# A minibinder for 15,16-dihydrobiliverdin:ferredoxin oxidoreductase

The target was 15,16-dihydrobiliverdin:ferredoxin oxidoreductase from Schekmanbacteria bacterium.

Target sequence: MNIDCTALIEEKLKERNITTEEITGIDADLLEKTVPNPDGGEDYTSYTWLRRSEKFRKICLGKGGNDSIGYGYAGTIFSDEKYDLPIFAYDIREIKGKILIVLDIKPVLRTDEYLAKYVEPLKKLHSEFSDLESKHLKATWTAEFRSGYGIHCMAEKEKEERVKEAFLSYLDLYLDFAEKAEPVPEETRKKIKEFMDYYTAVYKEKDPGAIHTIKLFGKDWAERHLEILF

Starting binder: MDIEELDKAIKIVEELLEKARRDELTDDDARLLAEIAVKYVPNTKYAVSVASYAEDFDDDAVEFALEMLRKVKRKL

Co-folded model of the target and the binder:
Amino acid sequence: MNIDCTALIEEKLKERNITTEEITGIDADLLEKTVPNPDGGEDYTSYTWLRRSEKFRKICLGKGGNDSIGYGYAGTIFSDEKYDLPIFAYDIREIKGKILIVLDIKPVLRTDEYLAKYVEPLKKLHSEFSDLESKHLKATWTAEFRSGYGIHCMAEKEKEERVKEAFLSYLDLYLDFAEKAEPVPEETRKKIKEFMDYYTAVYKEKDPGAIHTIKLFGKDWAERHLEILF
Amino acid sequence: MDIEELDKAIKIVEELLEKARRDELTDDDARLLAEIAVKYVPNTKYAVSVASYAEDFDDDAVEFALEMLRKVKRKL
């Protein structure tokens, strides 16, 4: 797979003159750690690009793998506390000659006003990528967080350029939201914080990615790493 | 690896496939599939992909997991 999500996001942030800074107090082994691959061959490395900016309390961009097996990319961008930005989330990786894409801009409130501002614009964008049409999604623990206009697809390898276009288009829309965002009232910030606490608790409990992380890096590292993802 | 435990896991995934085909797969079923995949599928990339697959897709994910488990058994 020739899609470097971390590099693409970093480039886009620079193009938009979004200044980022390192989040301090993070153990270095949580930002980069290499372990023997249990299946043999080249070692497996986890990379975590972890920054903050005026509009984003956390930009957390994960990359895992090696040159032999390729890299998977998974990341999340969270709004600063003063704003009401949605959650930008993706998981993009090559599997058995196909490309898995999970890409969404997840609402943190569901009032009519909020949905009109942050979800309604996704409808048009989603329709432009109907060739990456999601298969039947199960009613799983993720369903309550979905915008309804994300991309959830196991794409053929020939669609790689379309997958990259979709990723960049959703990222551009998200960054447009951030550029226009203004601070919201304290009452609204409290509601968003309650949602974010719930969101974080559900993901820490139910995301099966933790099972894989424990297998590769051990329970202690996986628990510490999970804490920096949110 | 205990072949009897692997046979039990394969039977569980076969049952999950029937549930998926009836659109009856639950959150607990998807988690169980992910746990089985991580435990028995030695290729870390495939195990992660099966776990992610089970959460976002239907019987294709369960069929993929079953194929991988049967491949592991054939090597024993």

Every structure and binding outcome here is a computer prediction, with nothing measured.

## Helix 3 and its surroundings

We began with E55K/F57L. The binder's E55, in helix 3, touched the target's T140, W141 and P208, while F57, in the following loop, rested on the target's L100, H152 and C153. Compared with the starting design, the pair produced equivalent predicted binding and was set aside. K55 added a salt bridge to the target's D91, but L57 left the old patch for T140, so a gain may have offset a loss.

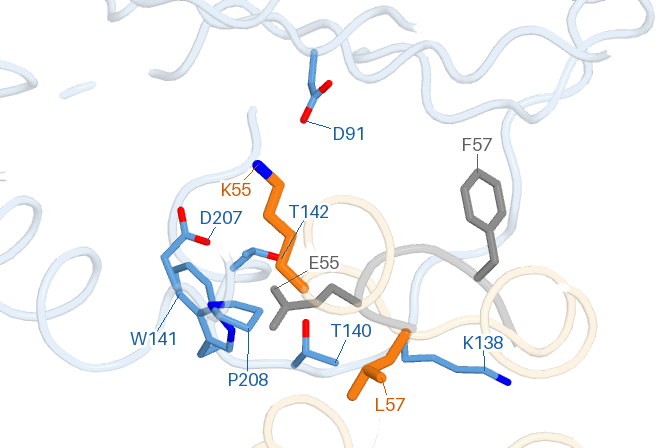
E55K/F57L near the target's D91, T140 and W141, with old side chains gray, new ones orange and target residues blue. Only one of the repeated predictions is pictured each time, with dashes for its possible hydrogen bonds; the description keeps to bonds found in a majority of the models.

The next step was A20K/V48I/D58S. The binder's A20, in helix 1, and D58, in helix 4, grazed the target's K138, and V48, in helix 3, lay against its H212. Seemingly, predicted affinity was lower, and the starting design stayed. The variant could not be placed reliably, so no contacts explained the drop.

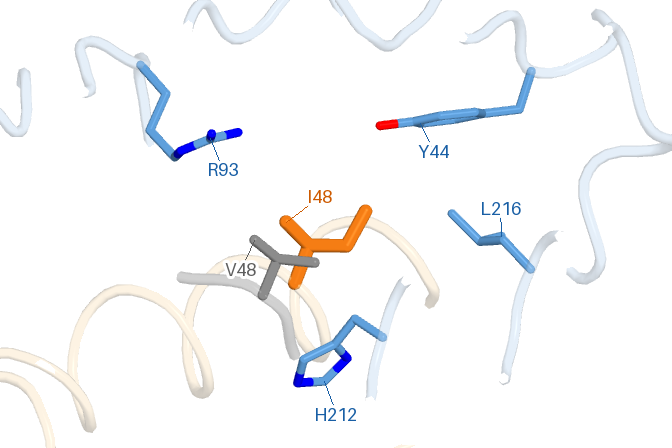
V48I beside the target's Y44, R93, H212 and L216.

Then came S49A/Y53M/E55K, all in helix 3. S49 had touched the target's I95, Y53 its M154, and E55 its T140, W141 and P208. Predicted affinity turned out higher, and this became the current lead. A49 kept I95, M53 reached the target's L100 as well as M154, and K55 formed a salt bridge with the target's D207. Flexible methionine may suit that greasy patch, and lysine the nearby acid, but none could be credited alone.

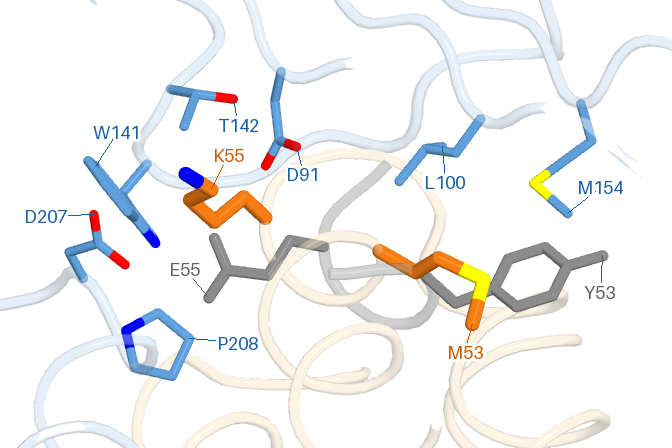
E55K and Y53M among the target's L100, M154, W141 and D207.

Step four tried F57L by itself. In the current lead, the ring touched the target's L100, V102, K135, L137 and H152. I'd call this one a predicted winner, and it was carried forward. L57 lay against the target's K138 and made a backbone-to-backbone hydrogen bond with it. Perhaps the smaller side chain let the loop settle differently, a benefit that may depend on its neighbors, since step one showed no net gain.

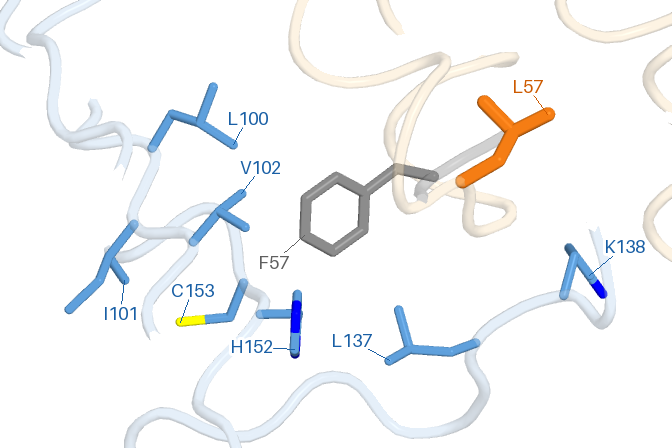
F57L near the target's L100, V102, K138 and H152.

## The starts of helices 3 and 4

Next was T44P/D58P. The binder's T44, in helix 3, hydrogen-bonded to the target's N37 and D39 and touched its Y44 and L216. D58, in helix 4, hydrogen-bonded to the target's S134. Introducing the pair raised predicted binding greatly, and it became the current lead.

Those side-chain hydrogen bonds disappeared. P44 nestled against the target's N37, Y44 and L216, P58 met its K138 and T140, and the binder's D23 gained a salt bridge to K138. Proline is often comfortable at the start of a helix, so these rings may have stiffened the binder while adding nonpolar contact. Their separate contributions remained unknown.

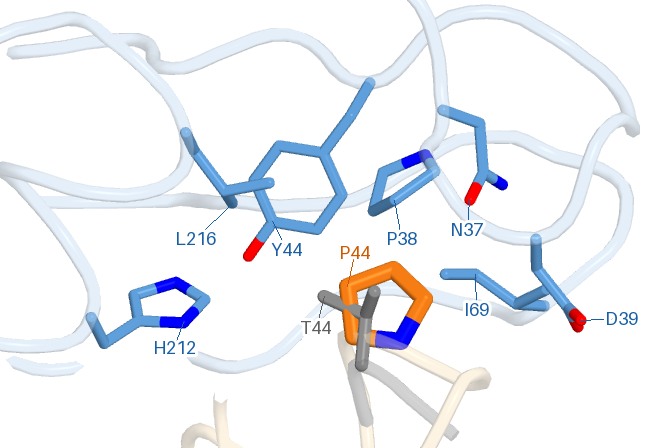
T44P near the target's N37, D39, Y44 and L216.

## Charges across the binding face

Step six was D23E/A49Q/K55D. The binder's loop residue D23 paired with the target's K138, A49 touched its I95, and K55 paired with its D207. Compared with the current lead, these changes produced far looser predicted binding and were dropped. E23 only brushed K138, the larger Q49 pressed against the target's R93 and I95, and D55 put a negative charge beside D207. Lost salt bridges and repulsion were plausible causes, though crowding at position 49 could have contributed.

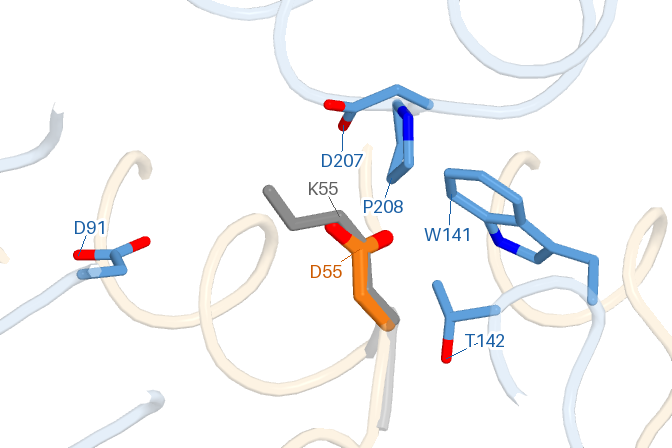
K55D near the target's D91, W141, D207 and P208.

We moved to R31M/F64Y. R31, in helix 2, hydrogen-bonded to the backbone of the target's E205 and touched its I211, while F64, in helix 4, covered the target's I95 and K96. Predicted affinity appeared the same, so the current lead stood. M31 traded the hydrogen bond for nonpolar contact with the target's P208, possibly an even exchange, and Y64 kept only I95.

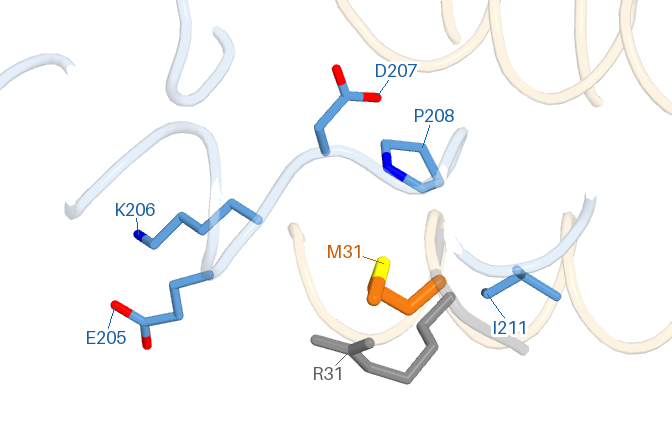
R31M beside the target's E205, P208 and I211.

E35Y/V48I/K71D followed. E35, in helix 2, touched the target's I211, V48 met its H212, and K71, in helix 4, sat near the like charge of its K96. Predicted affinity came out unchanged, and the changes were not kept. Y35 and I48 retained the same partners, D71 formed a salt bridge with K96, and the binder's R31 lost its hydrogen bond. An exposed salt bridge may be worth little, because water competes for both charges.

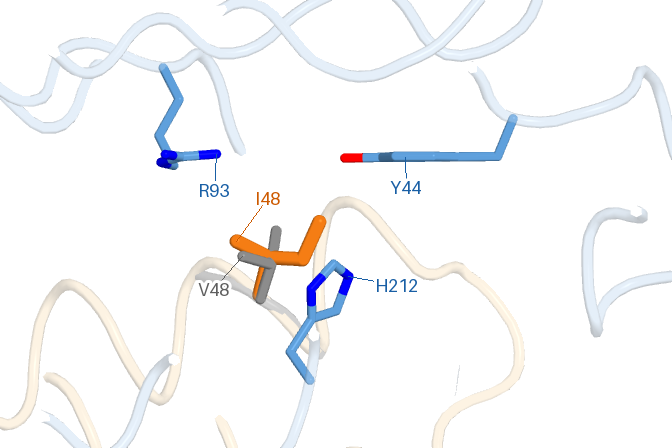
V48I near the target's Y44, R93 and H212.

## Helices 2 and 3

Step nine combined V48I/D56Y. V48 touched the target's H212. D56, in helix 3, bonded to the backbone of the target's K138 and to T142, paired with R146 and touched H152. I'd call the combination neutral for predicted binding, and the current lead stayed. I48 still met H212. Y56 kept the backbone bond and spread over the target's V102, L137, T142 and H152, so added packing may have compensated for the lost polar bonds.

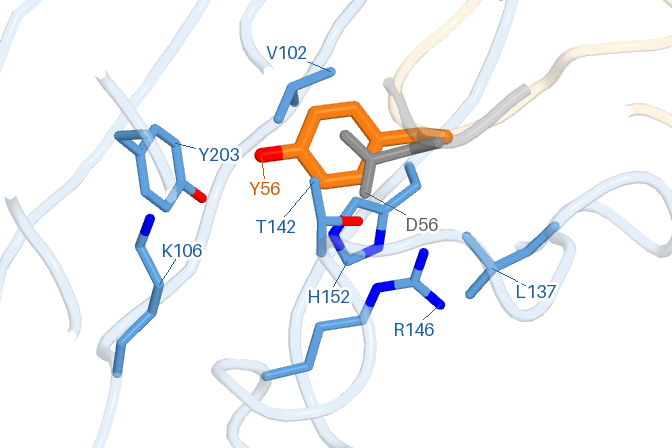
D56Y among the target's V102, L137, T142, R146 and H152.

Then E35Y was tried alone, replacing the glutamate that leaned on the target's I211. It left predicted binding intact and was not adopted. The tyrosine only skimmed I211, suggesting that a ring found little to grip there.

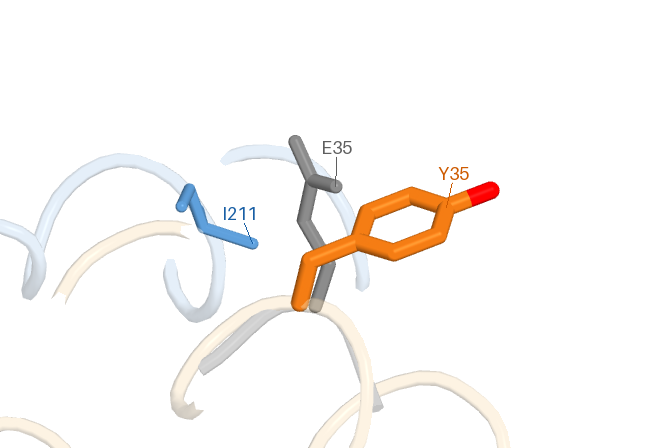
E35Y beside the target's I211.

Further along helix 2 came V38T, at a valine touching the target's I211, H212 and K215. It produced predicted binding equivalent to the current lead's, and valine stayed. T38 lost H212, but its backbone hydrogen-bonded to K215. Threonine's similar branched shape probably made the swap easy.

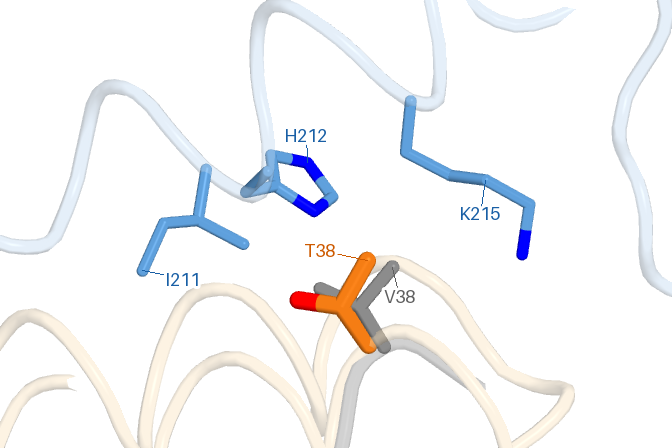
V38T near the target's I211, H212 and K215.

Step twelve paired E35Y/D56Y. Again, E35 touched the target's I211, and D56 engaged its K138, T142, R146 and H152. Computed affinity seemed the same, so neither was kept. Y35 met I211, while Y56 held the K138 backbone bond and covered the target's V102, T142 and H152. Apparently the salt bridge to R146 was replaceable.

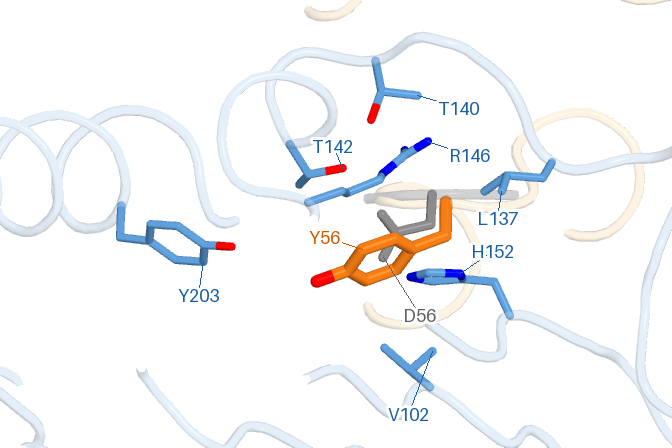
D56Y near the target's V102, T142, R146 and H152.

## Helix 1 and the flanking contacts

Next came A20G/E35R. The backbone of A20, in helix 1, hydrogen-bonded to the target's K138, and E35 lay against its I211. Predicted affinity turned out far lower, and the pair was discarded. No dependable arrangement of the complex emerged. Glycine may have loosened helix 1, or arginine may have been unwelcome near the target's lysines, but neither idea was tested separately.

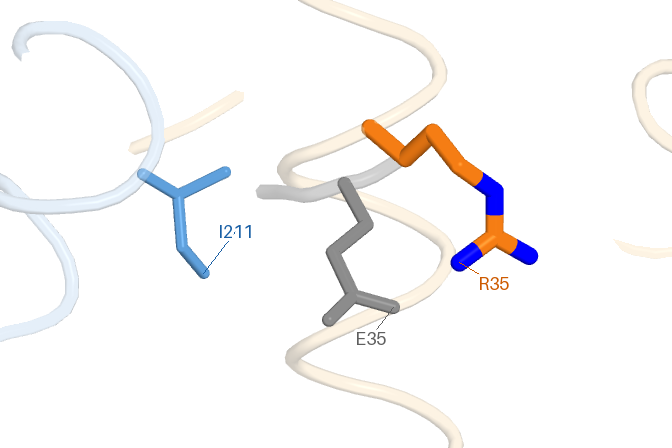
E35R beside the target's I211, with the variant laid onto the earlier design's pose.

D28E lengthened a helix 2 residue that had no lasting contact with the target. I'd call it neutral for modelled binding, and the current lead remained. E28 found no steady partner either, which probably explained the result.

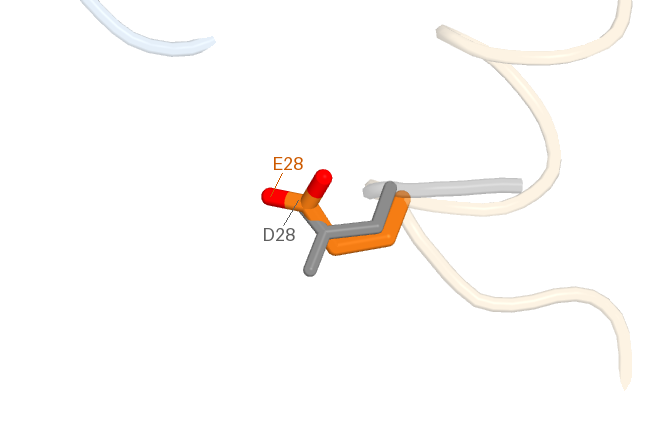
D28E, with no target residue close enough to be drawn.

Y46E/V48N changed two helix 3 residues. Y46 rested on the target's I95 and K96, and V48 on its H212. Introducing them left predicted binding where it was, and they were not kept. E46 lost steady contact with the target, while N48 stayed against H212. The backbones of the binder's V38 and P44 gained hydrogen bonds to the target's K215 and H212, respectively, as bonds from the binder's A20 and S52 vanished. These shifts may have balanced out.

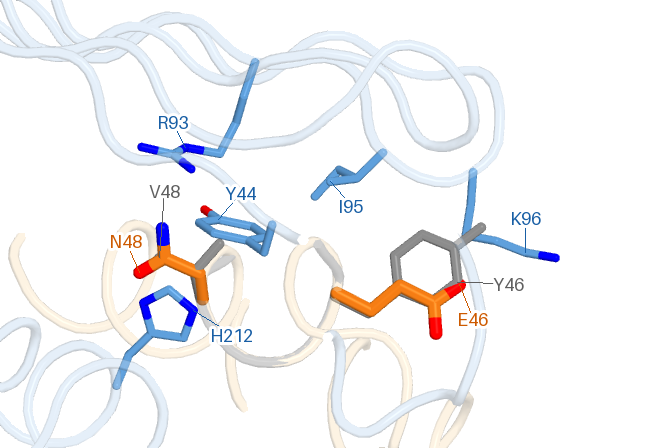
Y46E/V48N near the target's I95, K96 and H212.

## What this target wants

The overall best design came from step five. It carried T44P/S49A/Y53M/E55K/F57L/D58P and was predicted to bind far better than the starting design.

Final binder: MDIEELDKAIKIVEELLEKARRDELTDDDARLLAEIAVKYVPNPKYAVAVASMAKDLPDDAVEFALEMLRKVKRKL

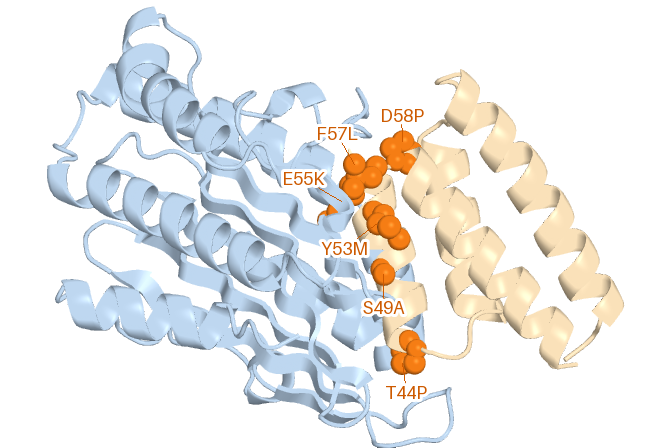
The whole final complex, target pale blue and binder pale orange, with side chains that differ from the start as orange spheres.

The predictions favored an interface carried by helix 3 and the loop and helix after it. They favored prolines at binder positions 44 and 58, against the target's Y44/L216 and K138/T140, and leucine over phenylalanine at 57. As a group, they favored a small residue at 49 against the target's I95, a flexible nonpolar one at 53 against L100 and M154, and a positive charge at 55 facing D207. In the final model, the binder's A20, D23, D56, P58 and D59 all gathered around the target's K138.

Binder positions 28, 31, 38, 46, 48, 56, 64 and 71 tolerated changes in at least some combinations, as did 35 with tyrosine, without predicted gain. The predictions argued against D23E/A49Q/K55D, with its acid beside the target's D207. They also suggested caution about replacing the binder's A20, since both variants that did so fared worse, although each carried other changes.